Substitutions in an antibody Fv against a MarR family transcriptional regulator

Target, a DNA-binding transcriptional regulator of the MarR family: MELHDCMNFLLSVSQNKVFKHFSKLLQEYKLTPAQYGVLNCLWQDGALSPKQIGALLHLEAPTVSGILDRMQKADLIERSIDENSRRNVWVIPTEKANAMKDPIEKVTQQLNTVVLKDLADDETLVLKKALTTIITSDFHEDV

Starting Fv, with heavy (HC) and light (LC) chains each numbered sequentially: VH: QVQLVQSGAEVKKPGSSVKVSCKASGGTFIPYEISWVRQAPGQGLEWMGGIDLLDGKTNYAQKFQGRVTITADESSAYMELSSLRSEDTAVYYCATDDGRYYLGYLDYWGQGTLVTVSS VL: DIQMTQSPSTLSASVGDRVTITCRASQNISDELAWYQQKPGKAPNLLIYKASILHTGVPSRFSGSGSGTEFTLTISSLQPDDLATYYCQQYYKYYTFGQGTKVEVK

The two are predicted to dock like this:
């Protein structure tokens, strides 16, 4: 198999290229792509538990916990505890985070414009559908 | 394949300065913070300071405040230690996390740079 | 500065023994504690983060526990490859290492 036909190679190189560009665009806001992902979830769905955030972002619990710790120290999110259960934690964005919502939406539109500029509209549609199918596919082999 | 590659060993006289470089390489690696840790012969690990690559803010351990300067450019981080003494003889490491999630613990370490201070 | 105190400084054990190393923080650091293994002439390797989570590729005989100010690294059955020096490190506010625990063969 040629290297350029390897799905792992294609995805890794593509992801790295997009990630570097997005990180550079977000630097003005002192925000990482992972932190953007958390804020996007909260802006779309409202208050979420760390478990719900992990499910939406496809991240393991320790990773989510670490990201949220850094975001709380940076005043990007707050955590609240349900008075009836101290194990229920809800995450909400701060006023500081909400103030950057509109500028960040423009940054993400700028990113997508650059990333997709050489693709036709139908190619973009197929690409998004294909990637979503891969994300939701079970890679386990039948027994 | 994340790697931190440091500059080579140095021999210095007391009273001089040393500047050690650290370069990150790897297709998916973007460090958000670089820390500098030293280890004198037969001694433990000692955090000297670090630089946040998002905003350029530096923090230094109290022991090294005033003698250490940590800087970075787009490709490398640098640690400069001034007014060297014999007790500064040590291996100097740069270290970071994997850069994707900015979690704070030190997952990746450079190979170390031996600095020898002798009269 | 948050100070980290490890005990013991040196530990002699036989292959197969259960080994326990403790680390005390001078203030509450929640679970923001890591454990590192270092062999002579090599850079440290991360073993455990968030007090109890095994880093990728670390054998299951290693475990960590604790929160707040008291933390423990345990090796359930010591192997020859585990002979090294072990360090705890807080990352709650800046960084501080413990002084290290050298594990030797009895």
């Amino acid at each position: 198999m040629e290297l350029h036909d390897c799905m792992n190679f294609l995805l890794s190189v593509s992801q790295n290229k997009v990630f570097k560009h997005f990180s550079k665009l977000l630097q003005e806001y002192k925000l990482t792509p992972a932190q953007y992902g958390v804020l996007n979830c909260l802006w779309q769905d409202g208050a979420l538990s760390p478990k719900q955030i992990g499910a939406l972002l496809h991240l393991e619990a320790p990773t989510v916990s670490g990201i949220l710790d850094r975001m709380q120290k940076a005043d990007l999110i707050e955590r609240s505890i349900d008075e009836n259960s101290r194990r229920n934690v809800w995450v909400i964005p701060t006023e500081k985070a909400n103030a950057m919502k509109d500028p960040i939406e423009k940054v993400t539109q700028q990113l997508n414009t650059v990333v997709l500029k050489d693709l036709a509209d139908d190619e973009t549609l197929v690409l998004k559908k294909a990637l979503t199918t891969i994300i939701t596919s079970d890679f386990h082999e039948d027994v | 394949q994340v790697q931190l590659v440091q500059s080579g060993a140095e021999v210095k006289k007391p009273g001089s300065s040393v500047k050690v470089s650290c370069k990150a390489s790897g297709g998916t690696f973007i460090p958000y913070e670089i820390s500098w840790v030293r280890q004198a012969p037969g001694q433990g690990l000692e955090w000297m300071g670090g630089i946040d690559l998002l905003d350029g803010k530096t923090n230094y351990a109290q022991k090294f405040q005033g003698r250490v300067t940590i800087t970075a450019d787009e490709s490398s981080a640098y640690m400069e230690l001034s007014s060297l003494r014999s007790e500064d003889t040590a291996v100097y490491y740069c270290a970071t996390d994997d850069g994707r999630y900015y979690l704070g613990y030190l997952d990746y370490w450079g190979q170390g740079t031996l600095v020898t201070v002798s009269s | 500065d948050i100070q980290m105190t490890q005990s013991p400084s040196t530990l002699s054990a036989s292959v197969g023994d259960r080994v326990t190393i403790t680390c005390r923080a001078s203030q509450n650091i929640s679970d923001e504690l890591a454990w590192y293994q270092q062999k002579p002439g090599k850079a440290p390797n991360l073993l455990i983060y968030k007090a109890s989570i095994l880093h990728t590729g670390v054998p299951s005989r290693f475990s960590g526990s604790g929160s707040g100010t008291e933390f423990t690294l345990t090796i359930s059955s010591l192997q020859p490859d585990d002979l090294a020096t072990y360090y705890c490190q807080q990352y709650y506010k800046y960084y501080t290492f413990g002084q290290g625990t050298k594990v030797e063969v009895k």

Every structure and effect described here comes from computational prediction, and none has been measured.

1. The starting Fv is the first reference, and this mutant adds HC R100E and LC Y92G. HC Arg100 hydrogen-bonds to target Gln15, and LC Tyr92 has a backbone hydrogen bond with target Lys73. The pair is predicted to be harmful. No reliable binding geometry emerges, so the charge reversal and the flexible glycine remain equally plausible causes.

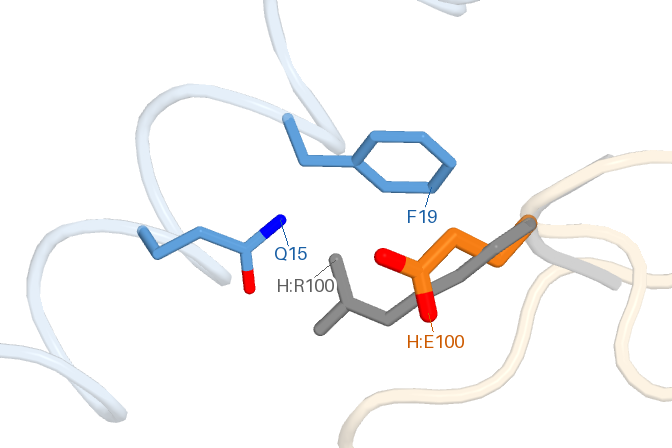
HC R100E with target Gln15 and Phe19, showing the old side chain in gray, the new one in orange and target residues in blue. In every panel, a dashed line is a polar contact in that particular model; a bond that most other predictions lack is treated as absent in the text.

2. LC Y94N replaces a CDR3 tyrosine that has no persistent contact with the target. The substitution is predicted to be helpful, and the mutant becomes the reference. LC Asn94 also stays clear of the target, so contacts do not explain the gain.

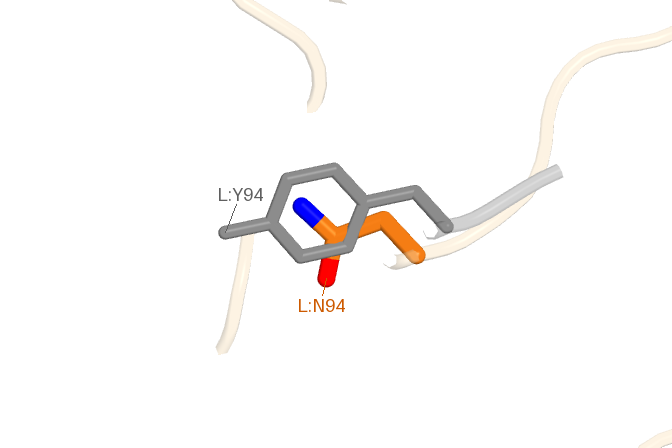
LC Y94N, with no target residue near enough to draw.

3. HC L54Y enlarges a CDR2 leucine that rests against target Lys30. The prediction is that it is very harmful. The complex cannot be modelled with confidence; perhaps the larger, rigid ring is hard to seat here in this reference.

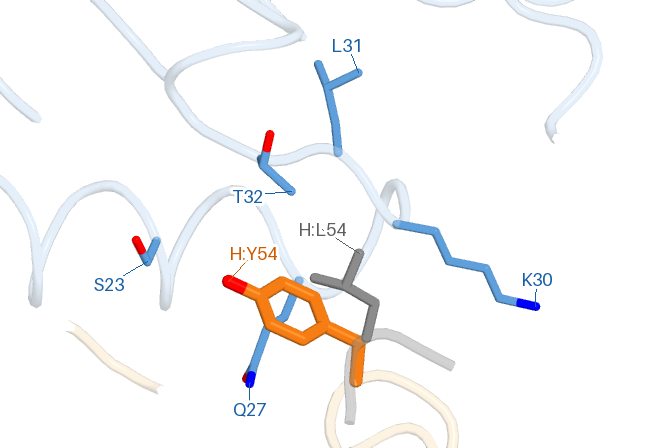
HC L54Y beside target Ser23, Gln27, Lys30, Leu31 and Thr32.

4. HC Y102M changes a CDR3 tyrosine that lies against target Thr32 and Arg70 and hydrogen-bonds to the arginine. This too is predicted to be strongly harmful. The Fv has no dependable placement on the target. Methionine offers neither a flat ring nor a hydroxyl, and the site probably needs one or both.

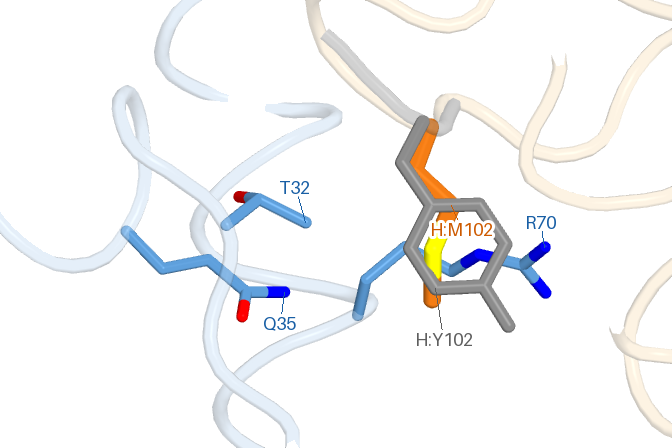
HC Y102M with target Thr32, Gln35 and Arg70.

5. HC G104E is combined with the framework substitution LC Y49W. HC Gly104 only grazes target Arg70, and LC Tyr49 is just within reach of target Pro62. Together they are predicted to be helpful, and both enter the reference. HC Glu104 lies along target Arg70 and forms salt bridges with it and target Lys73, while LC Trp49 settles against target Pro62. HC Asp52 also gains a salt bridge to target Arg70. An acid suits this basic patch and a broad ring suits proline, so either substitution or both may be responsible.

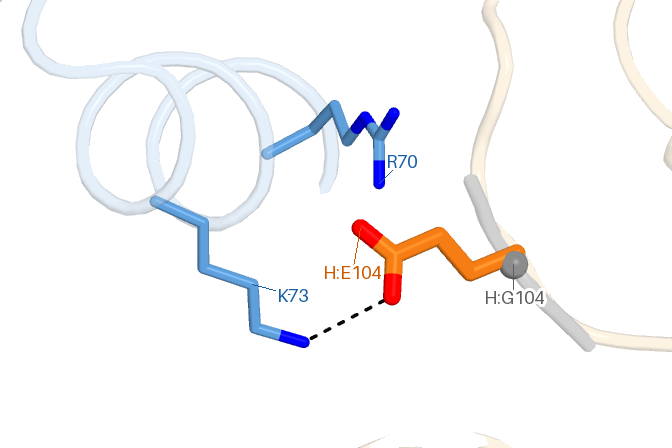
HC G104E with target Arg70 and Lys73.

6. This mutant carries HC Y102F and HC L103F. HC Tyr102 touches target Thr32 and hydrogen-bonds to target Arg70, while HC Leu103 covers target Gly66 and Ile67. The predicted effect is very harmful. HC Phe102 stays against the arginine but loses the hydrogen bond and the threonine contact, and HC Phe103 additionally reaches target Thr63. HC Asp52 loses its salt bridge to target Arg70, as HC Asp55 gains one to target Lys30. The missing hydroxyl would fit mutant 4, though extra bulk at HC 103 could also be to blame.

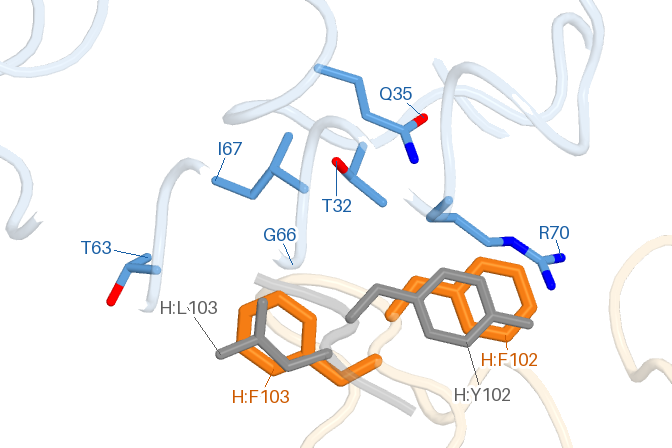
HC Y102F and L103F with target Thr32, Gln35, Thr63, Gly66, Ile67 and Arg70.

7. HC Y32S shortens a CDR1 tyrosine that contacts target Phe19 and Thr32. On its own, it is predicted to be highly harmful. HC Ser32 keeps no consistent hold on the target. Serine retains a hydroxyl, so the ring's reach and surface are probably what matter.

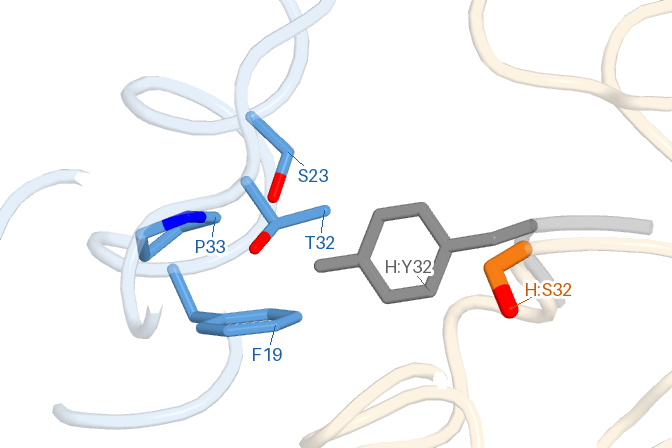
HC Y32S with target Phe19, Ser23, Thr32 and Pro33.

8. HC L54Y returns, now with LC Y92Q. In the reference, HC Leu54 touches target Lys30 and LC Tyr92 shares a backbone hydrogen bond with target Lys73. The combination is predicted to be harmful. HC Tyr54 contacts target Gln27 as well as Lys30, and LC Gln92 preserves the backbone bond. The HC Asp52 salt bridge to target Arg70 again gives way to one between HC Asp55 and target Lys30. Tyrosine can evidently fit in this background, but it may shift CDR2 unfavorably; the LC substitution could also contribute.

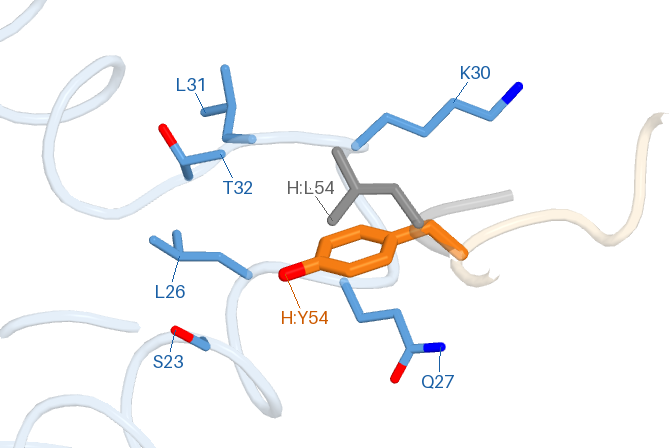
HC L54Y with target Ser23, Leu26, Gln27, Lys30, Leu31 and Thr32.

9. HC G27R and LC Y91R each introduce an arginine. HC Gly27 has backbone hydrogen bonds with target Asn16 and Lys20, and LC Tyr91 has one with target Lys73. A strongly harmful effect is predicted. HC Arg27 loses those bonds and only skims both residues. LC Arg91 keeps its bond but puts positive charge beside target Lys73, whose salt bridge to HC Glu104 disappears. HC Tyr101 also leaves target Ala34, although HC Tyr32 gains a hydrogen bond to target Ser23. Charge repulsion and a disturbed CDR1 backbone are both likely costs.

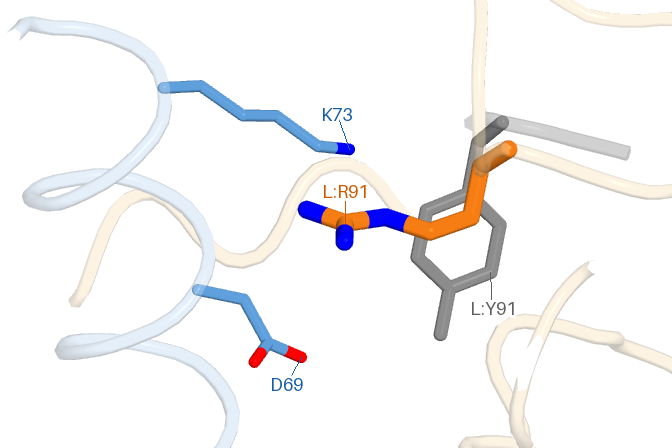
LC Y91R with target Asp69 and Lys73.

10. HC Y101N is paired with HC L103I. HC Tyr101 spans target Ala34, Leu59, Thr63 and Ile67, next to HC Leu103 on target Gly66 and Ile67. The mutant is predicted to be harmful. HC Asn101 retains only target Ile67, and HC Ile103 only target Gly66. The hydrogen bond from HC Tyr32 to target Ser23 reappears, but presumably cannot make up for the reduced cover of this largely nonpolar surface.

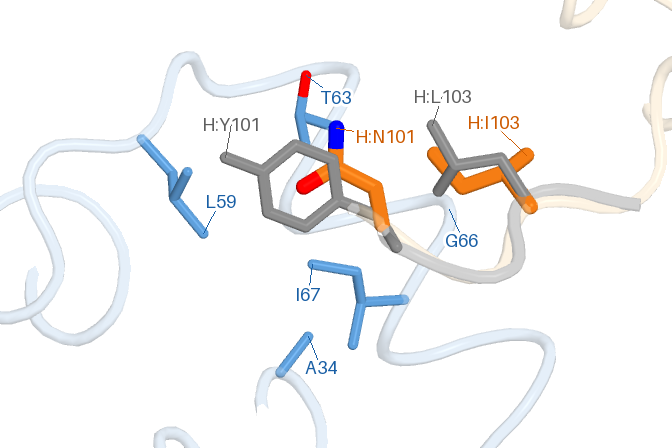
HC Y101N and L103I with target Ala34, Leu59, Thr63, Gly66 and Ile67.

11. This mutant has HC Y32D and LC D31Q. HC Tyr32 sits against target Phe19 and Thr32, while LC Asp31 lies near the similarly charged target Asp69. The two are predicted to be severely harmful. No trustworthy complex results. Given mutant 7, losing the tyrosine ring could be sufficient, and any benefit from easing the acid repulsion remains unknown.

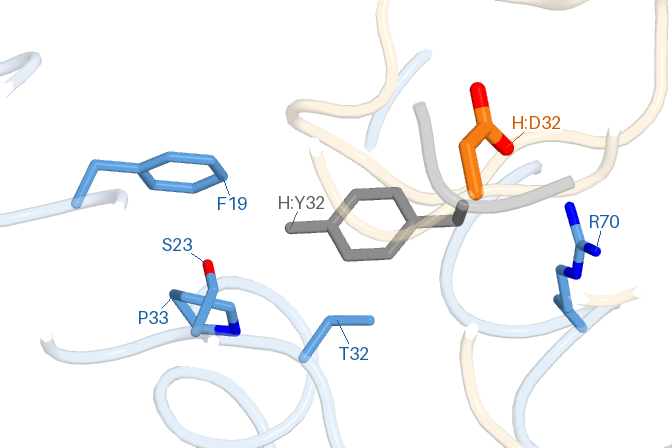
HC Y32D with target Phe19, Ser23, Thr32, Pro33 and Arg70.

12. HC L103S and HC E104Y alter adjacent CDR3 residues. The leucine covers target Gly66 and Ile67, and the glutamate pairs with target Arg70 and Lys73. Prediction marks the change as very harmful. Neither new residue keeps a lasting contact, and HC Tyr101 loses target Ala34. Elsewhere, HC Tyr32 bonds to target Ser23, HC Glu33 pairs with target Arg70, and HC Leu54 reaches target Leu31. Removing a nonpolar contact and a complementary charge together probably loosens the loop's grip.

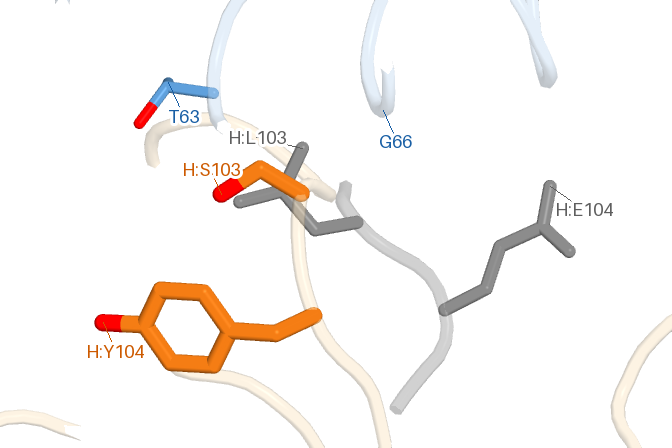
HC L103S and E104Y with target Thr63 and Gly66, the earlier binder superposed on the new pose.

13. HC L106F and HC D107G lie at the end of CDR3, where neither original residue regularly meets the target. This pair is predicted to be helpful and is carried into the reference. The new residues also stay off the target, but nearby contacts rearrange. Target Arg70 trades salt bridges with HC Asp52 and Glu104 for one with HC Glu33, and gains a backbone hydrogen bond with HC Tyr102. HC Glu104 now also lies against target Lys73. The benefit may be indirect, arising from the loop's shape.

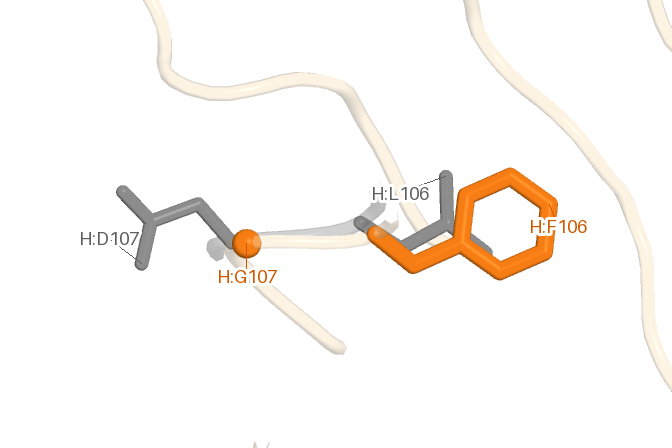
HC L106F and D107G, with no target residue near enough to draw.

14. HC T28H accompanies HC L103T. HC Thr28 touches target Asn16, and HC Leu103 covers target Gly66 and Ile67. The result is predicted to be markedly harmful. HC His28 keeps the asparagine contact, whereas HC Thr103 exchanges the leucine's packing for a backbone hydrogen bond with target Arg70. Lost nonpolar contact is the likelier cause, although no mutant changes HC 103 alone.

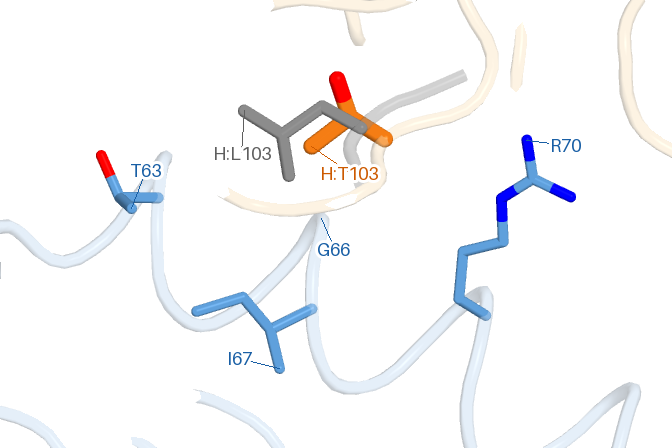
HC L103T with target Thr63, Gly66, Ile67 and Arg70.

The best design is mutant 13, which carries HC G104E, L106F and D107G with LC Y49W and Y94N. It is predicted to be far better than the starting Fv, and its interface is modelled with confidence.

Final sequence: VH: QVQLVQSGAEVKKPGSSVKVSCKASGGTFIPYEISWVRQAPGQGLEWMGGIDLLDGKTNYAQKFQGRVTITADESSAYMELSSLRSEDTAVYYCATDDGRYYLEYFGYWGQGTLVTVSS VL: DIQMTQSPSTLSASVGDRVTITCRASQNISDELAWYQQKPGKAPNLLIWKASILHTGVPSRFSGSGSGTEFTLTISSLQPDDLATYYCQQYYKNYTFGQGTKVEVK

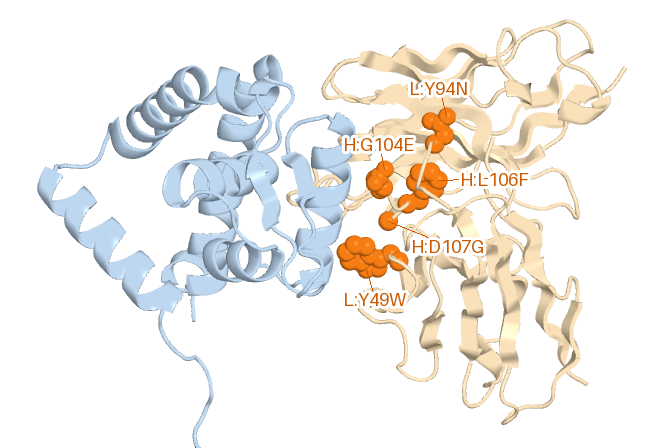
The final complex, with the target pale blue, the binder pale orange and side chains that differ from the start as orange spheres.

Against this target, the predictions favor an HC CDR3 that joins nonpolar cover to negative charge. That means Tyr101 over target Ala34, Leu59, Thr63 and Ile67, Tyr102 against target Thr32 and Arg70, Leu103 on target Gly66 and Ile67, and Glu104 beside target Arg70 and Lys73. HC Glu33 and LC Glu32 supply further acids for that basic pair. Around this core, the favored design has HC Tyr32 at target Thr32, HC Ile30 at target Phe19 and Lys20, HC Leu54 at target Lys30, LC Trp49 and Ile53 at target Pro62, and LC Lys50 at target Ser65 and Asp69.

The clearest things to avoid, each tested alone, are serine at HC 32, methionine at HC 102 and tyrosine at HC 54. Paired substitutions also argue, less directly, against shrinking HC Tyr101, replacing HC Leu103 or Gly27, and placing positive charge near target Lys73. Positions that do not touch the target, such as LC 94 and HC 106 and 107, are worth varying, since the predictions favor changes there too.